# Fitting a helical minibinder to a surface of strands and loops

A surface built from strands and loops poses a mixed chemical problem. Its nonpolar side chains offer places to pack, while its polar groups, backbone included, need new hydrogen-bond partners wherever a binder displaces water. Here the surface belongs to a carboxypeptidase regulatory-like domain-containing protein from Micrococcaceae, and the binder is a helical miniprotein of 78 residues.

Target sequence: MISGPEDVTMAVWGANGPIEIGANLTVRVGALSRRGESLVGRTVRVVESGGKEVARGALGEEAWPGTALLWTTIVVPVPSEPGLHSWEAHVDASTLAFSIAAVPVPAHALRVLMINTTNLENTPLPGVHVRAGHYAATTDETGRAELSVPKGTHTLHAWKQGYGRVATTMEVHADVEISLATEVLADKDPQYVREHWL

Starting binder: SEEKYKKLLIDLLKAYKIQADTVMNSISSEKEEKEFLGKFDVKEFLKVFKEAEKYFSLEEIKEEVDLDNILEIIIYNR

All structures and binding outcomes here are a model's predictions, and none is measured. Each mutant is made from and compared with the template, meaning the best design so far.

## The first helix and its flanking contacts

The first mutant combines Gln19Ala and Leu71Trp. Binder Gln19, in helix 1, hydrogen-bonds to the backbone of target Met10 and rests against Leu96, while Leu71, in helix 5, contacts target Val193 and Leu198. The pair is computed to be strongly unfavorable, and no reliable binding arrangement emerges. Alanine cannot replace the side-chain hydrogen bond, and tryptophan may be too bulky, but their effects cannot be separated.

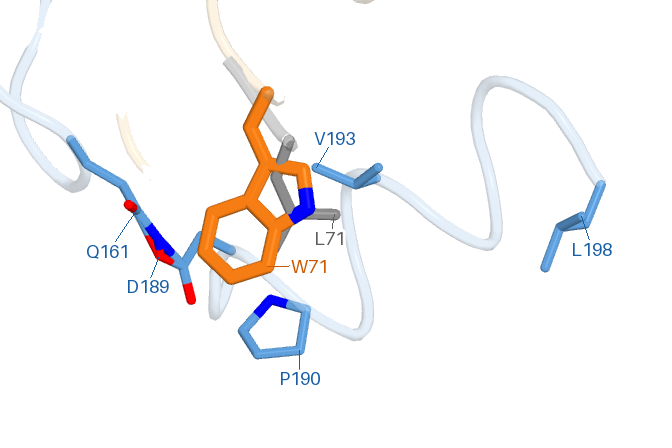
Leu71Trp near target Val193 and Leu198, with the old side chain in gray, the new one in orange and target residues in blue. Dashes in these pictures mark polar contacts in a single prediction; the text follows the consensus of the predictions, so the two can differ.

Val48Trp enlarges a helix 3 side chain that lies against target Ile2. This substitution is computed to be unfavorable. Tryptophan still reaches Ile2, but binder Leu9 loses its contact there, and binder Tyr5 loses its hydrogen bond to the target Met1 backbone. The large ring probably disturbs the neighboring packing.

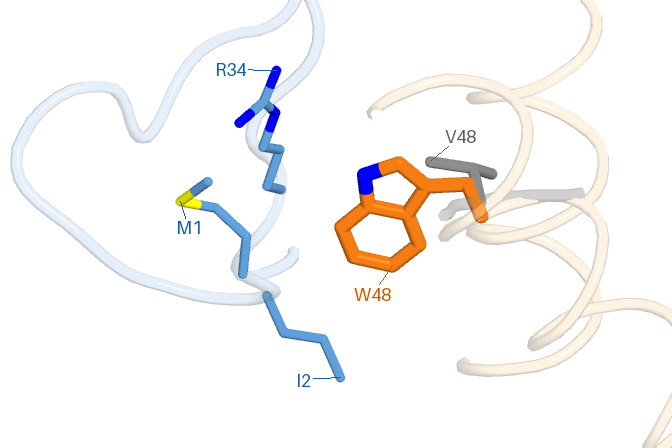
Val48Trp beside target Met1, Ile2 and Arg34.

Val23Ile and Ser26Asn alter the end of helix 1, where Val23 has no consistent target contact and Ser26 only grazes target Arg131. Together they are computed to be favorable, and both enter the template. Ile23 still lacks a steady partner, whereas Asn26 hydrogen-bonds to the backbone of target Ala15 and Gly17. Its amide plausibly reaches a loop that serine cannot, although isoleucine may also help by stabilizing the helix.

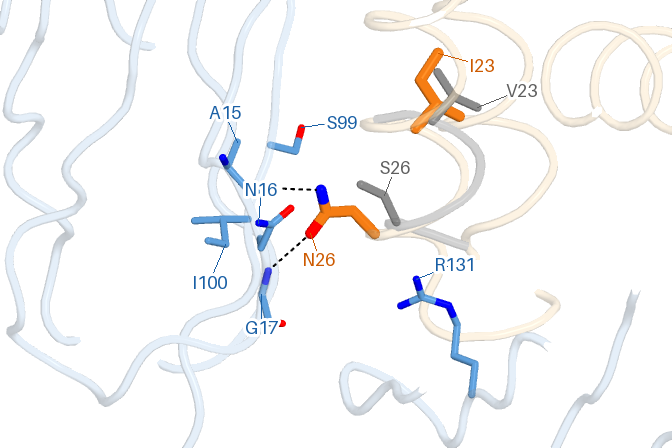
Ser26Asn and Val23Ile, shown with target Ala15, Asn16, Gly17 and Arg131.

## Around target Arg34

Binder Leu12 nestles against target Thr9, Leu32 and Arg34, and binder Glu44 forms a salt bridge with that arginine. Changing both, as Leu12Tyr and Glu44Thr, is computed to be highly unfavorable. The binder can no longer be placed with confidence. Tyrosine may crowd the space that leucine fills, while threonine gives up the charge pair.

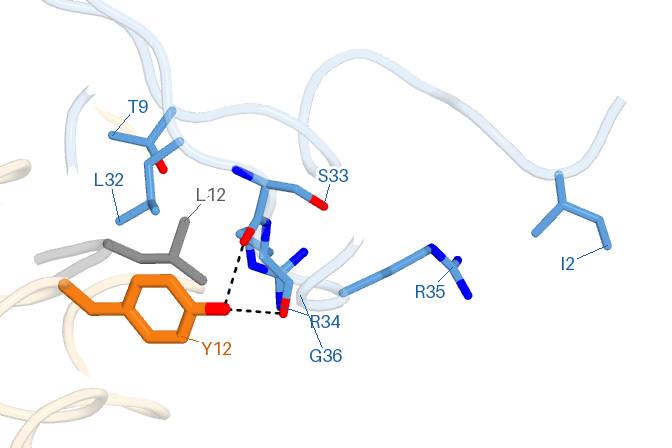
Leu12Tyr among target Thr9, Leu32 and Arg34.

Glu44Trp changes only the binder's side of that salt bridge. Its effect is computed to be about neutral, so the template keeps glutamate. Tryptophan spreads across target Ile2, Ser3, Gly4 and Arg34, and binder Tyr16 switches its hydrogen bond from Arg34 to target Thr9. New packing seems to compensate for the lost electrostatic attraction.

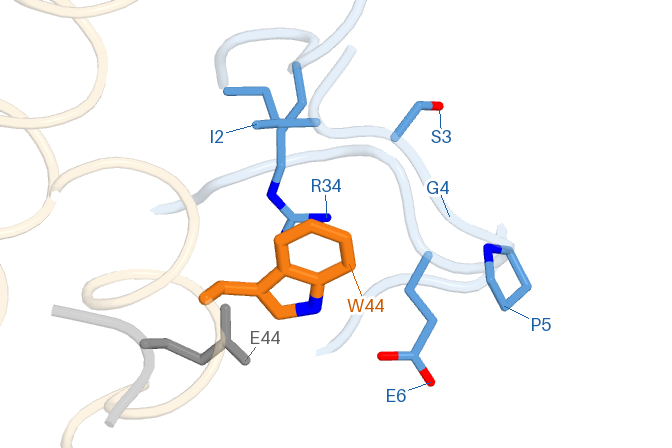
Glu44Trp with target Ile2, Ser3, Gly4 and Arg34.

## Along helix 1 and into the following loop

The next mutant carries Ile27Asp and Val48Leu. Ile27, in the loop after helix 1, hydrogen-bonds through its backbone to target Arg131, and Val48 touches target Ile2. The result is computed to be strongly unfavorable, with no dependable structure for the complex. Aspartate might look like a natural partner for arginine, but its charge is costly to remove from water. That cost or the extra bulk at position 48 could be responsible.

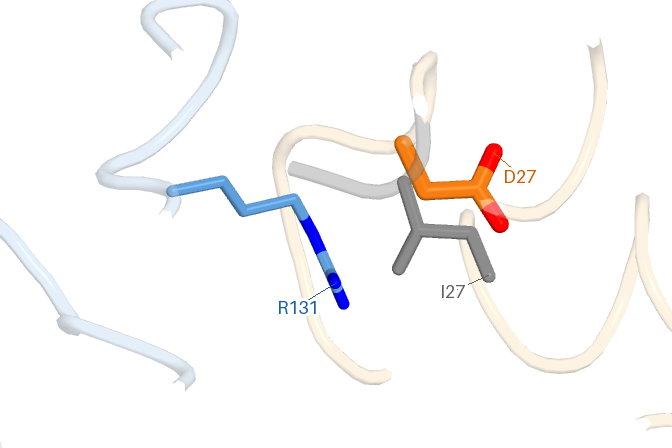
Ile27Asp near target Arg131.

Tyr5Arg and Thr22Asn lie toward opposite ends of helix 1. Tyr5 leans on target Met1 and bonds to its backbone, while Thr22 bonds to the backbone of target Val12. This combination is computed to be favorable and becomes the template. Arg5 has no lasting target contact. Asn22 hydrogen-bonds to target Asn16 and to both the side chain and backbone of Ser99, and it also touches Phe98. An amide can donate and accept hydrogen bonds at once, so this network is the likelier source of the gain, though neither substitution is tested alone.

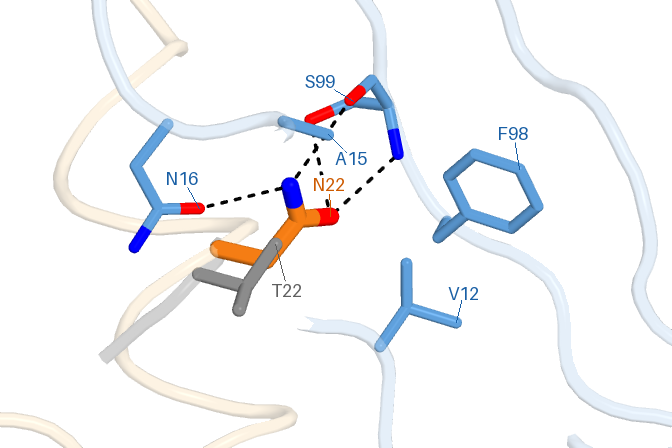
Thr22Asn among target Val12, Asn16, Phe98 and Ser99.

Met24Gly and Ile27Val change residues whose backbones both bond to target Arg131. Met24 also contacts target Trp159, and Ile27 contacts target Leu84. The mutant is computed to be unfavorable by a wide margin. The binder shifts, Gly24 has no steady contact, Val27 only brushes target Trp159 and Arg165, and Asn22 loses part of its network. Glycine removes a packing side chain and tends to loosen helices, which could explain the movement.

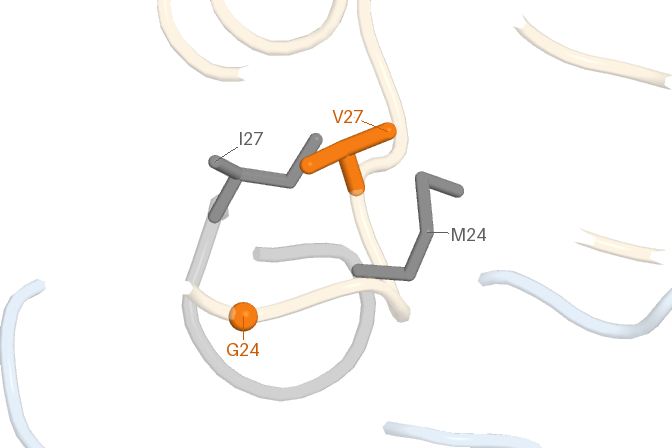
Ile27Val and Met24Gly, with the old binder laid onto the new pose and no target residue close enough to draw.

Asn22Ser with Met24Tyr replaces the amide linking target Asn16 and Ser99, along with the methionine against target Trp159. The change is computed to be strongly unfavorable. Tyr24 preserves methionine's contacts, but Ser22 hardly reaches target Val12 and Asn16, and binder Asn26 loses its bond to the target Ala15 backbone. Serine appears too short to sustain the network, although tyrosine may contribute to the loss.

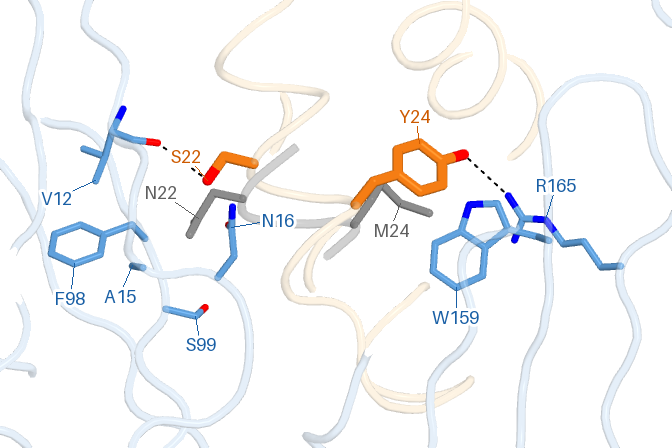
Asn22Ser and Met24Tyr with target Val12, Asn16, Ser99 and Trp159.

In the mutant Ser28Glu plus Glu44Met, the outgoing serine touches target Gly133 and bonds to His134. The outgoing glutamate pairs with target Arg34 but also sits near the similarly charged Glu6. These substitutions are computed to be unfavorable. Glu28 keeps the His134 bond and Met44 lies against Arg34, yet binder Tyr16 loses its bond to Arg34, and Asn22 loses hydrogen bonding to target Ser99. These indirect losses may outweigh any relief of charge repulsion.

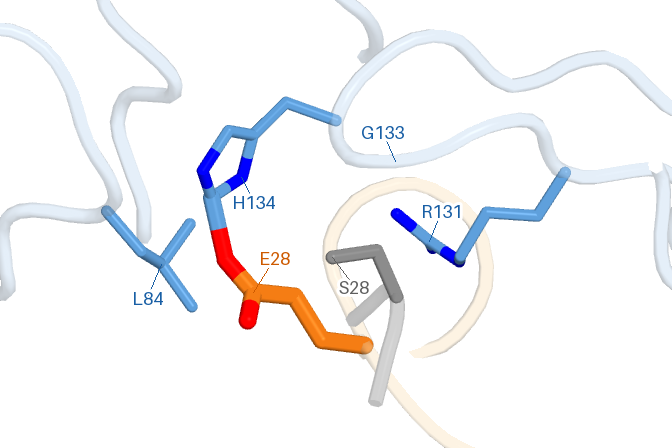
Ser28Glu beside target Gly133 and His134.

Leu12Trp, made alone, returns to the leucine seated against target Thr9, Leu32 and Arg34. It is computed to be highly unfavorable. Tryptophan retains those partners and adds target Val8, while binder Tyr16 loses its packing against Thr9 and Ser28 its bond to target His134. As the tyrosine mutant also suggests, a large aromatic ring probably fits poorly here, even when it touches more of the target.

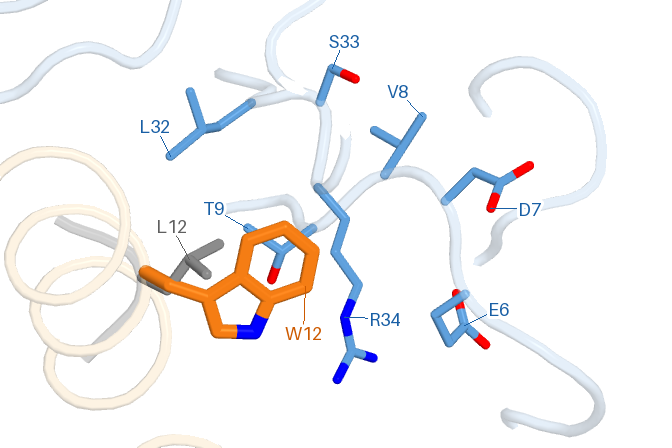
Leu12Trp among target Val8, Thr9, Leu32 and Arg34.

Ile27Val now appears by itself, trimming the residue that contacts target Leu84 and bonds through its backbone to Arg131. The substitution is computed to be favorable and is carried forward. Val27 only skims Leu84 and lacks the Arg131 bond, so the contacts do not explain the gain. The result does suggest that the earlier Met24Gly and Ile27Val mutant suffers from its glycine, alone or in combination with valine.

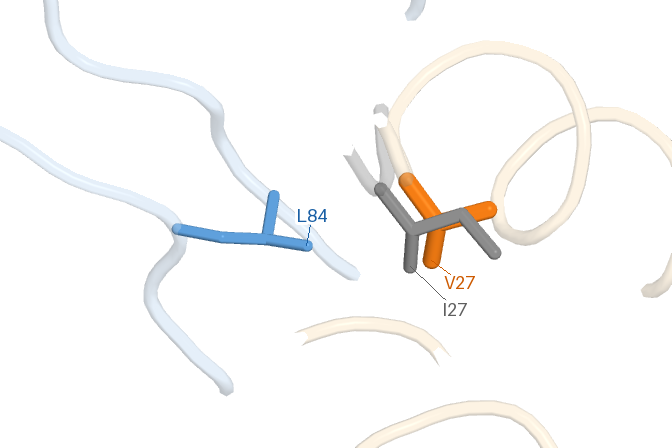
Ile27Val next to target Leu84.

## The polar contacts and the edge near target Ile2

Gln19Trp and Ser28Leu replace polar side chains that bond, respectively, to the target Met10 backbone and to target His134. This pairing is computed to be strongly unfavorable, and the binder's position becomes uncertain. Both mutants that remove Gln19 behave this way, which suggests that its amide matters, but each carries a second substitution.

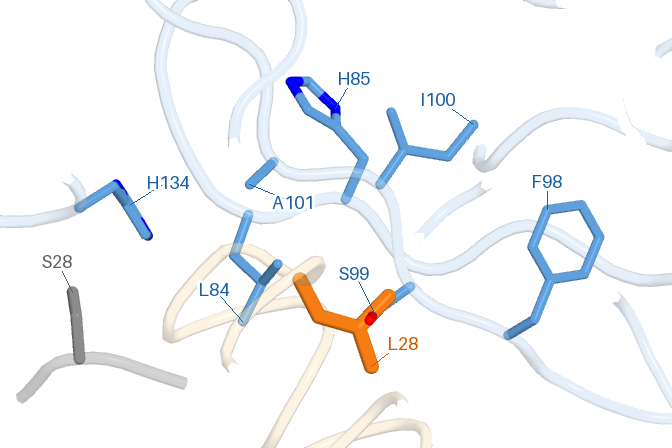
Ser28Leu, with the mutant laid onto the earlier design's pose, near target Leu84, Ser99 and His134.

Next come Asn26Gln and Glu44Lys. In this template Asn26 bonds to the backbones of target Ala15, Gly17 and Ser99, among other contacts, and Glu44 pairs with target Arg34. The outcome is computed to be very unfavorable. The binder moves, and Gln26 holds Ser99 but lacks the bonds to Ala15 and Gly17, while Lys44 scarcely meets Arg34. An extra methylene may misplace the amide, and lysine may be repelled by arginine.

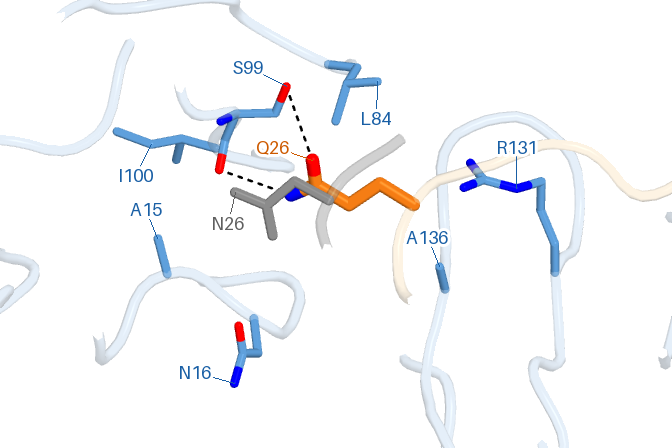
Asn26Gln with target Ala15, Asn16, Ser99 and Arg131.

Glu51Ile puts a nonpolar side chain at a helix 3 position resting against target Ile2. It is computed to be essentially neutral and is not retained. Ile51 makes only glancing contact with Ile2, perhaps because the branched side chain lacks glutamate's reach.

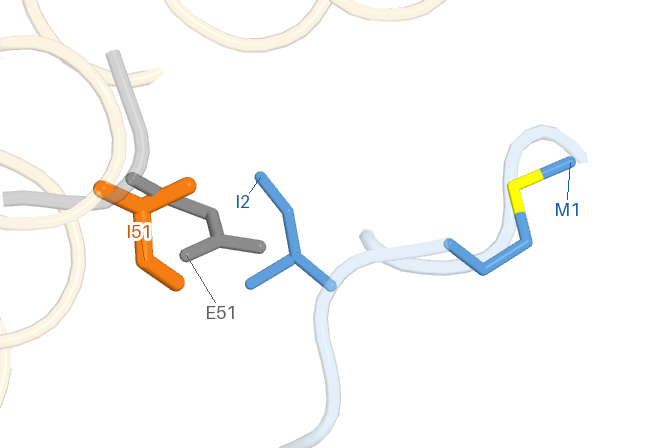
Glu51Ile near target Met1 and Ile2.

Asn22Arg and Asn26Thr replace both asparagines that connect target Ser99 with the loop from Ala15 to Gly17. The double substitution is computed to be strongly unfavorable. Arg22 finds hydrogen bonds to target Asn16 and the backbones of Gly14 and Ser99, but Thr26 makes only faint contact with Asn16 and Ser99. A long, flexible arginine and a short threonine seem unable to reproduce the geometry of the paired amides.

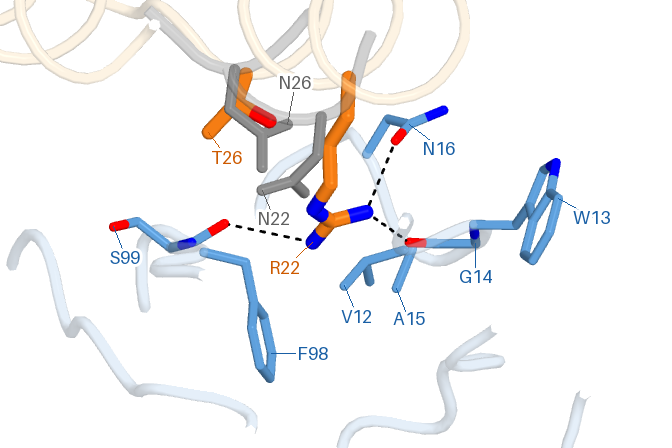
Asn22Arg and Asn26Thr among target Gly14, Asn16, Phe98 and Ser99.

Val48Trp recurs on the current template, where valine only lightly touches target Ile2 and Arg34. Here it is computed to be strongly unfavorable. Tryptophan merely grazes Arg34, the binder shifts, and binder Asn26 and Glu32 both lose contact with target Leu84. Bulk at this edge apparently disturbs distant parts of the interface.

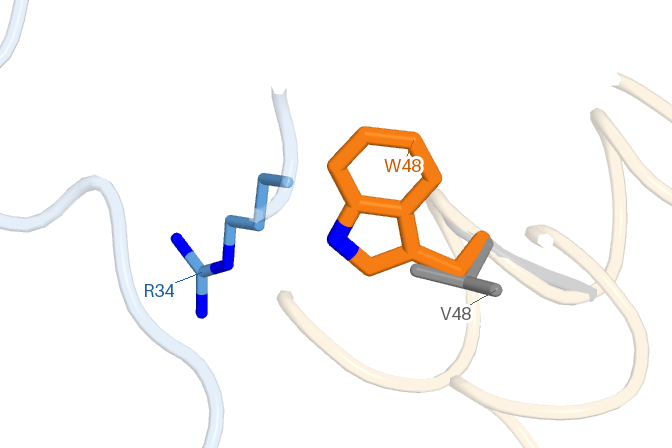
Val48Trp near target Arg34, with the old binder laid onto the new pose.

## The interface as a whole

The best design carries Tyr5Arg, Thr22Asn, Val23Ile, Ser26Asn and Ile27Val, and its predicted binding is far more favorable than that of the starting binder.

Final binder: SEEKRKKLLIDLLKAYKIQADNIMNNVSSEKEEKEFLGKFDVKEFLKVFKEAEKYFSLEEIKEEVDLDNILEIIIYNR

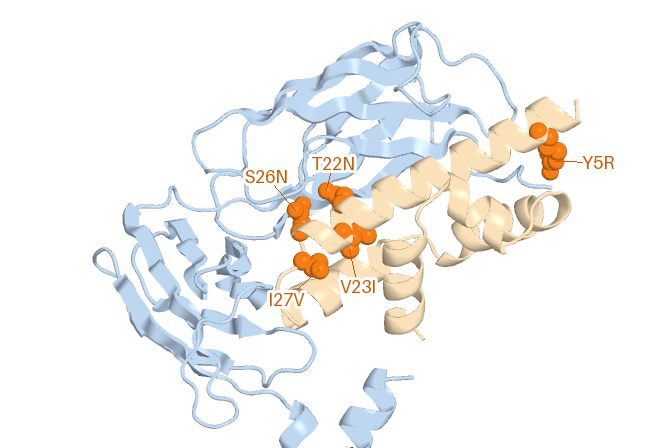
The whole final complex, with the target in pale blue, the binder in pale orange and side chains that differ from the start as orange spheres.

The predictions favor an interface carried mainly by helix 1. Its nonpolar portion places a moderately sized aliphatic residue, Leu12, against target Thr9, Leu32 and Arg34. Its polar portion offers amides of suitable length: Gln19 for the target Met10 backbone, and Asn22 and Asn26 for target Ser99 and the Ala15 to Gly17 loop. The evidence for these amides comes from paired substitutions, so their individual contributions remain uncertain.

Beyond that helix, the predictions prefer valine to isoleucine at binder position 27 and accept either glutamate's salt bridge or tryptophan's packing at 44. They disfavor tryptophan at 12 and 48 and probably glycine at 24. More tentatively, they argue against a positive charge facing target Arg34, and against lengthening or shortening the asparagines at 22 and 26.